# A nanobody against a Chloroflexota polyketide cyclase

Target, a polyketide cyclase or one domain of it: MADYQFVTIWRVEAAIEDVWDAIYDSLKWPQWWQSVAKVTEIEAGDENGLGSVRRYEWTTRLPYTLAFDMRVTRIERPNILEGEAFGELTGTGLWEFTADDGHTMVKYTWRVRTTKTWMNILAPIARPVFAWNHNAVMQDGAVGLAKILDADVEVIEA

Starting nanobody: QVQLVESGGGLVQAGGSLRLACIASGRITEGDIMAWFRQAPGKEREFVAAISELLGITYYGESVKGRFTISRDNAKNTVYLQMNRLKPEDTAVYFCAAFLVGLGGVLDLSDLDFWGQGTQVTVSS

Computed backbone of the complex, before any changes:
């Protein structure tokens, strides 16, 4: 069983509350995040959004849309947003936000465990390919976020 | 939908060489991982070689490293396996496989692996 982990860091020249609100409101991601085709609310969470389930559909170079569901498992505004992916893989997405001297540091950690045989056998070649693809999506996000916040966003290598 | 068709299998003497080809039809990009696997009678399917054209990297199973070379011709949508210094233990059905890699930055694991029907390679003493 292979563990895949991908880490992205954004330095955003904007207030932490504005950065948090942009990331938290994922139903609006298709409006600014080029790689995101559609986000659909499947299940509402509690009054604070905990336990909500949203379906994310991503644009690929392939002639189909990749999709998965995420359940929000932890919300600590404006610092932590965590979700759990479910299906044939299990995984967690963790957003961490820190205010730092006039800007916001955003760290996103995606962890995946899989029982699919090919992902375990091919990990030495698959891991760098998946990392490259993950980084491409996160670069698109940084560009989109910079536009909607009218702020500089720098992607820092993790 | 991806379809993979292998060719080039056959009978060869030990020490000889053989080149397998796999023609892909459908939605294959340079970011996808193409691979060869093999299965001998009564044994588990074994990884042979993989290639990512996007990153320009290859990866080989220990039993074939140094003897086999995987390559890809994107113009013909074809992946090759050059097999040199063949041994009787290389006898197996060889399968081409494609592992589609999404660009969403997160893994979506619905049906991203496709397999050919296989081609027989027999290495005689």
């Amino acid at each position: 069983m292979a563990d895949y982990q991908f880490v992205t860091i954004w330095r955003v020249e904007a207030a932490i509350e504005d950065v948090w609100d942009a990331i938290y409101d994922s139903l609006k991601w298709p409006q600014w995040w080029q790689s995101v085709a559609k986000v659909t609310e499947i299940e509402a969470g509690d009054e604070n959004g905990l336990g909500s389930v949203r379906r994310y559909e991503w644009t690929t170079r392939l002639p189909y849309t990749l999709a998965f569901d995420m359940r929000v498992t932890r919300i600590e505004r404006p610092n932590i947003l965590e979700g759990e992916a479910f299906g044939e893989l299990t995984g967690t997405g963790l957003w961490e936000f820190t205010a730092d001297d006039g800007h916001t540091m955003v760290k996103y950690t995606w962890r995946v465990r899989t029982t699919k045989t090919w992902m375990n056998i091919l990990a030495p070649i698959a891991r760098p390919v998946f990392a490259w693809n993950h980084n491409a999506v996160m670069q698109d996000g940084a560009v989109g976020l910079a536009k909607i916040l009218d702020a500089d966003v720098e992607v820092i290598e993790a | 939908q991806v379809q993979l068709v292998e060719s080039g299998g056959g009978l060869v003497q030990a020490g000889g060489s053989l080149r397998l080809a796999c023609i892909a039809s459908g939605r294959i990009t340079e970011g996808d991982i193409m691979a060869w696997f093999r299965q001998a009678p009564g044994k588990e399917r074994e990884f042979v070689a993989a290639i990512s054209e996007l990153l320009g990297i290859t990866y080989y199973g220990e039993s074939v490293k140094g003897r086999f070379t995987i390559s890809r011709d994107n113009a013909k949508n074809t992946v090759y396996l050059q097999m040199n210094r063949l041994k009787p233990e290389d006898t197996a059905v060889y399968f081409c496989a494609a592992f589609l890699v999404g660009l969403g930055g997160v893994l979506d694991l619905s049906d991203l692996d496709f397999w050919g029907q296989g081609t027989q390679v027999t290495v005689s003493s």

The site is largely hydrophobic. A helical stretch of the target, from W118 to W132, meets the nanobody's CDRs and framework. A neighboring target loop carries L62, P63 and Y64 and leads into a strand at L66 and A67.

All structures and binding outcomes here come from computer models, not measurements. Residues are numbered sequentially along each chain, without an antibody numbering scheme. Each round mutates the incumbent, the best design so far, and is judged against it.

## Round 1: Y59R

Y59R lowers the binder's predicted affinity. In CDR2, Y59 lies across target P124 and I125, whereas arginine keeps only P124. A flat ring probably covers this nonpolar patch better than a flexible, charged chain. The starting design stays.

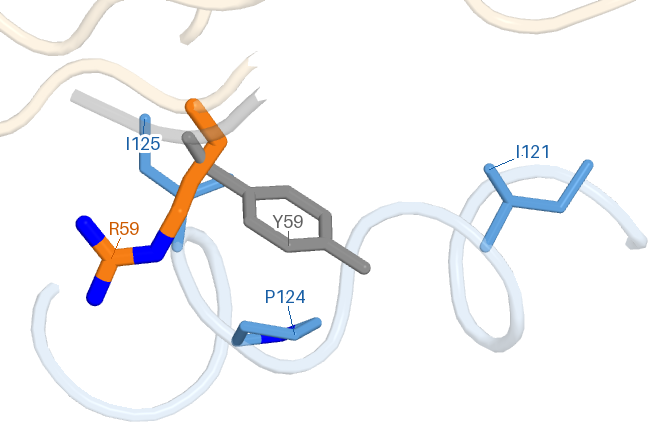
Y59R beside target I121, P124 and I125, with the old side chain gray, the new one orange and target residues blue. Throughout, dashed lines are the polar contacts of just the one model drawn; the description keeps to bonds found in a majority of the models.

## Round 2: G102A

The G102A variant's predicted affinity is essentially maintained. In CDR3, the glycine's backbone hydrogen bond to target N133 gives way to alanine packing against target L66, while binder I33 and L55 lose some helix contact. Gains and losses seem to cancel, and the mutation is not kept.

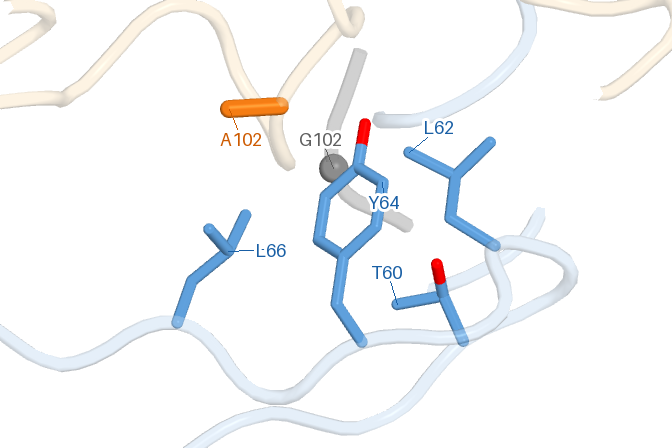
G102A beside target T60, L62, Y64 and L66.

## Round 3: T29S, I51V and F99K

Together, T29S, I51V and F99K are predicted to leave the binder binding far less tightly, with no reliable pose. Originally, binder T29 touches target R61, I51 grazes target I125, and F99 rests on target W118 and L122. Placing lysine's charge on that hydrophobic pair is a plausible cause, though it is not tested alone. All three are dropped.

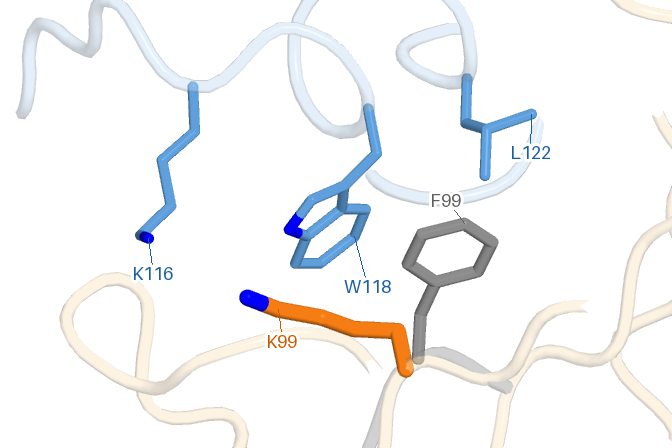
F99K near target K116, W118 and L122, with the variant laid onto the earlier pose.

## Round 4: A50N, L55G and F99W

A50N, L55G and F99W render the binder far less potent in the model, and no trustworthy complex emerges. Asparagine brings a polar group where A50 meets target I125. Glycine removes the leucine covering target P128, V129 and W132, and tryptophan enlarges the ring at 99. Their effects cannot be separated, and the incumbent stands.

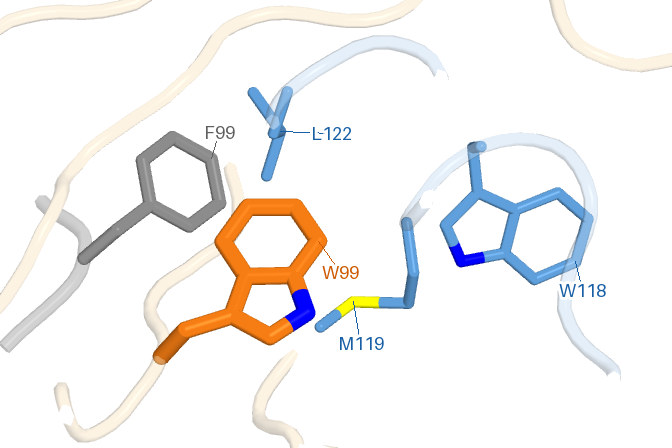
F99W beside target W118, M119 and L122.

## Round 5: D32Y and G105Y

Within the binder, D32Y and G105Y increase predicted affinity, and the pose shifts. Position 32, in CDR1, goes from grazing target L62 to having no steady contact. In CDR3, G105's backbone hydrogen bond to target H134 is lost. Y105 instead hydrogen-bonds to target R55, packs against target A67 and pairs with that residue's backbone.

Binder L103 also gains target L89 and F130, and binder V106 gains target Y64. The reseated CDR3 may explain the improvement, although neither mutation is isolated. Both carry forward.

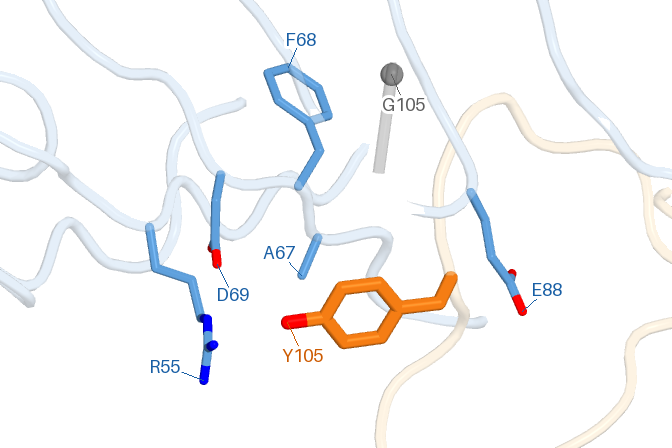
G105Y near target R55, A67, F68, D69 and E88, with the old binder laid onto the new pose.

## Round 6: T29M and G102L

T29M and G102L leave predicted affinity about unchanged. Methionine extends position 29's contact from target P63 to Y64. Leucine settles against target Y64 and L66, which G102 only brushes, but framework F37 loses target I121. The added bulk brings no evident net benefit, and neither mutation is kept.

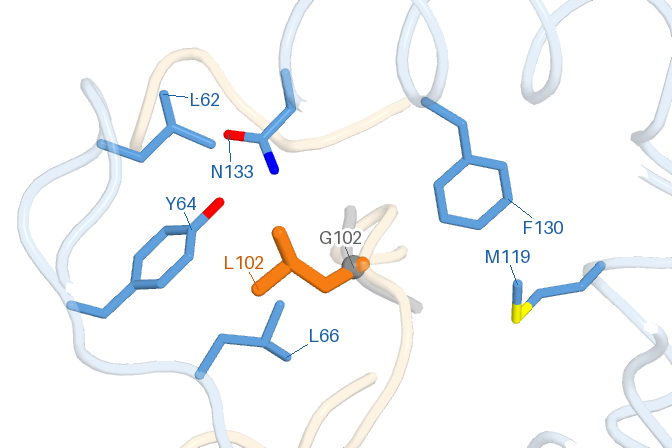
G102L among target L62, Y64, L66, M119, F130 and N133.

## Round 7: G102A

On the present incumbent, G102A increases predicted affinity. Alanine packs against target Y64, binder L103 reaches target T114, and binder D108 gains Y64 and a hydrogen bond to the target's T65 backbone. Binder Y105 gives up its bond to target R55.

Leucine at 102 also reaches Y64, so that contact alone is an unlikely explanation. Alanine may steady the shifted loop with little added bulk. The mutation, neutral in the starting pose, now joins the incumbent.

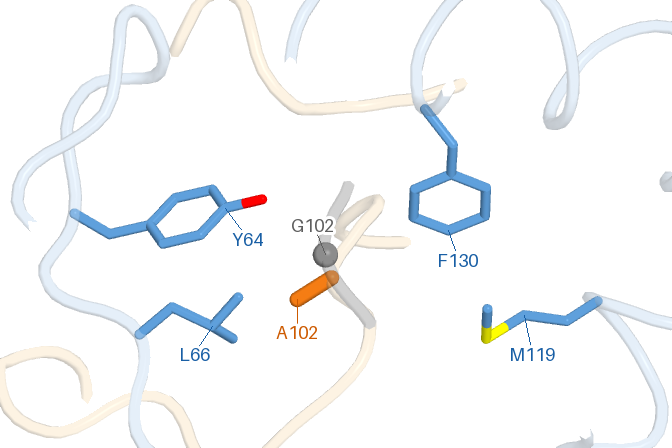
G102A beside target Y64, L66, M119 and F130.

## Round 8: G31Y

G31Y probably leaves predicted binding about as tight as before. Where the CDR1 glycine only skims target L62 and P63, tyrosine packs against both and hydrogen-bonds to the target's R61 backbone. However, binder T29 loses P63, and D108 loses its newly gained contacts. The exchange looks even, and the incumbent stays.

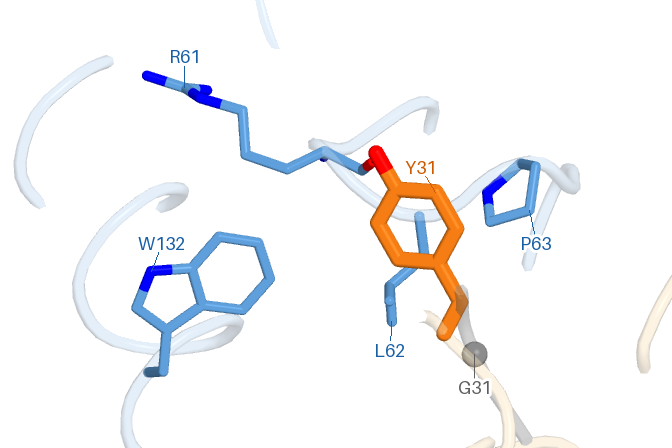
G31Y beside target R61, L62, P63 and W132.

## Round 9: E30D and Y59I

E30D and Y59I make the binder less potent in the model. The shorter acid at 30 loses a marginal contact with target L62. Isoleucine at 59 keeps target I125 but loses P124, the reverse of arginine, which suggests that tyrosine's value lies in spanning both. Binder L103 and D108 also lose contacts, so the cause is uncertain. The pair is set aside.

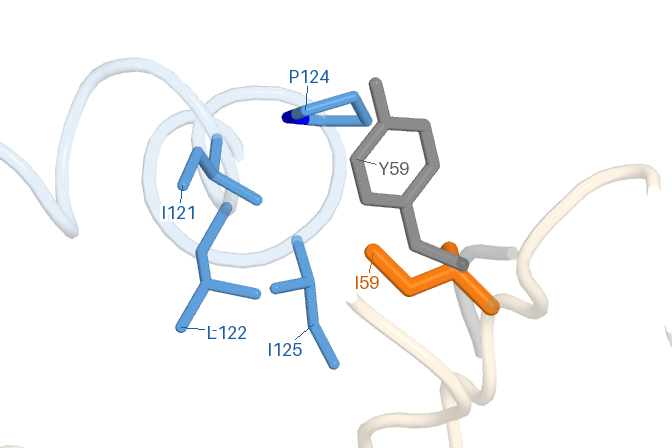
Y59I beside target I121, L122, P124 and I125.

## Round 10: I33Y, G104D and D113H

I33Y, G104D and D113H sharply decrease predicted affinity, leaving no dependable pose. In the incumbent, I33 fits against target I125 and A126, G104 lies near target L66, A67 and L89, and D113 brushes target W118. Tyrosine could crowd the helix, or aspartate could bury a charge among nonpolar groups. None is kept.

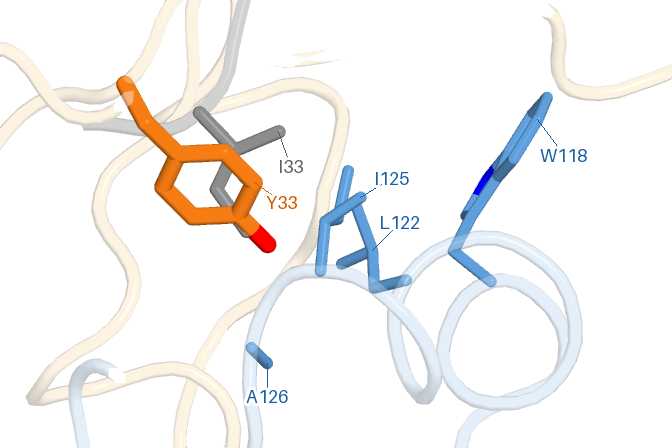
I33Y beside target W118, L122, I125 and A126.

## Round 11: A35I and L103S

A35I with L103S greatly lowers predicted affinity, and the model cannot place the binder convincingly. Binder A35 has no steady target contact, but L103 nestles among target Y4, L89, T114, M119 and F130. Small, polar serine would leave this pocket underfilled, though isoleucine at 35 might also disturb the nanobody's own packing. Both are discarded.

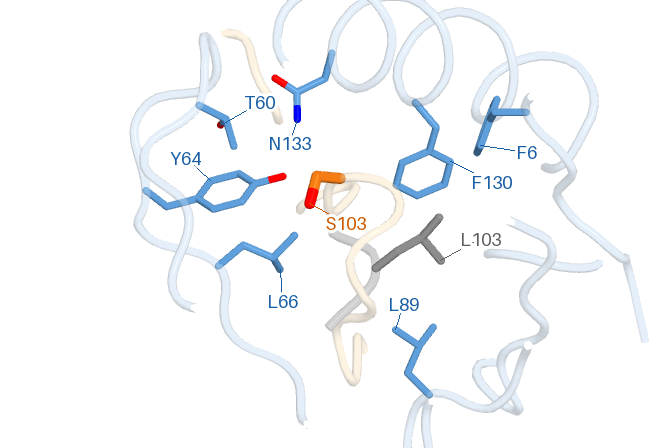
L103S among target F6, Y64, L66, L89 and F130, with the variant laid onto the earlier pose.

## Round 12: I33M, F99R and D108Y

The variant with I33M, F99R and D108Y has far lower predicted affinity and no credible pose. Methionine replaces a compact, branched contact with the helix, and tyrosine removes the carboxylate from a residue that hydrogen-bonds to target T65. Arginine, like lysine earlier, brings charge toward target W118 and L122. Any of these could contribute, and the incumbent remains.

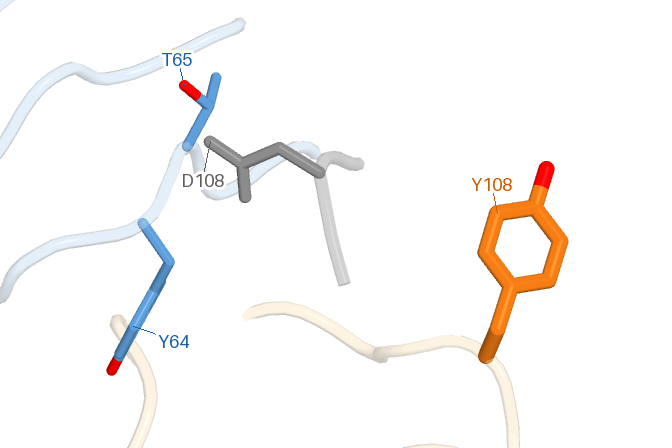
D108Y beside target Y64 and T65, with the variant laid onto the earlier pose.

## Round 13: I57A, L107N and D108T

I57A, L107N and D108T are expected to leave the binder binding less tightly. Alanine in CDR2 loses target P128 and scarcely reaches I125. Binder L107 packs against target E57, T65 and A67 and pairs with the T65 backbone, whereas asparagine only grazes T65. Threonine at 108 keeps no steady contact. The grip on both helix and loop appears to loosen, and none carries forward.

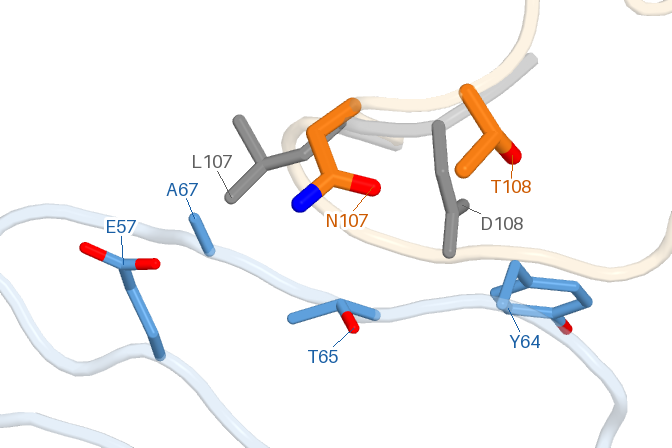
L107N and D108T beside target E57, Y64, T65 and A67.

## Round 14: G31Y, F99W and V101P

G31Y, F99W and V101P render the binder more potent in the model. Y31 now covers target L62, P63 and W132. W99 retains target W118 and L122 and adds M119. P101 loses target V129 but keeps F130 and the backbone hydrogen bond to target Y64, and its ring may stiffen CDR3.

G31Y alone is neutral on this incumbent, so the gain probably needs one or both CDR3 mutations. Evidently, round 4 does not rule out tryptophan at 99. All three carry forward.

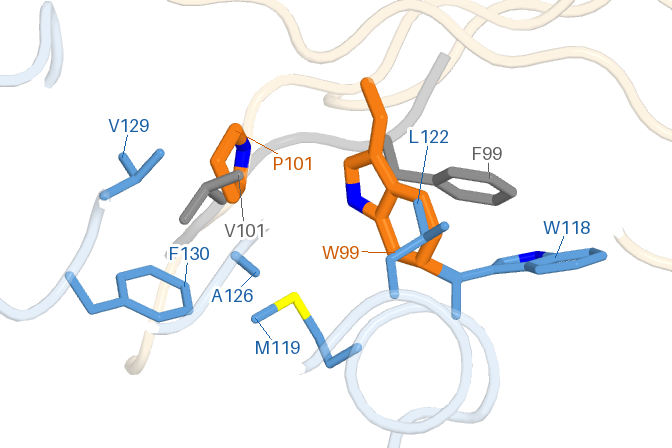
V101P and F99W beside target W118, M119, L122, A126, V129 and F130.

## Round 15: L103I and V106L

L103I and V106L decrease predicted affinity. Isoleucine keeps target V112 and F130 and picks up M119, but loses Y4, F6 and L89. Position 106 touches target Y64 with either side chain, while binder L109 loses it. Branching nearer the backbone may cost position 103 its reach into the pocket, though V106L could share the blame. Neither is kept.

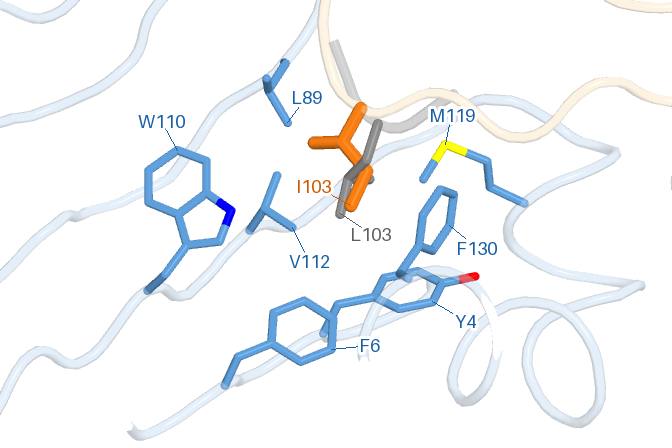
L103I among target Y4, F6, L89, W110, V112, M119 and F130.

## The final design

The best design comes from round 14 and carries G31Y, D32Y, F99W, V101P, G102A and G105Y. It is predicted to bind far better than the starting nanobody, with a confidently modeled interface.

Final sequence: QVQLVESGGGLVQAGGSLRLACIASGRITEYYIMAWFRQAPGKEREFVAAISELLGITYYGESVKGRFTISRDNAKNTVYLQMNRLKPEDTAVYFCAAWLPALGYVLDLSDLDFWGQGTQVTVSS

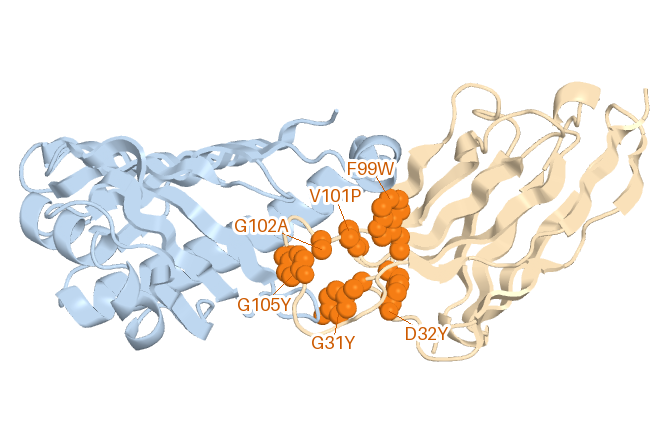
The final complex, with the target pale blue, the binder pale orange and mutated side chains as orange spheres.

## What this target wants

Along the target helices, the predictions favor nonpolar cover: binder I33, L55 and I57 around target I125 to V129, Y59 across P124 and I125, and an aromatic at 99 against W118 and L122.

In CDR3, they favor leucine at 103 for the hydrophobic pocket and compact proline and alanine at 101 and 102 near target F130 and Y64. Binder Y105 and L107 pair with the target backbone at A67 and T65, and D108 adds hydrogen bonds to T65.

They disfavor arginine at 59 and, less certainly because other mutations come along, positive charge at 99, smaller CDR2 side chains, and replacement of I33, L103, L107 or D108. Extra contacts help only when the rest of the interface accommodates them, so a neutral mutation merits another test after the pose changes.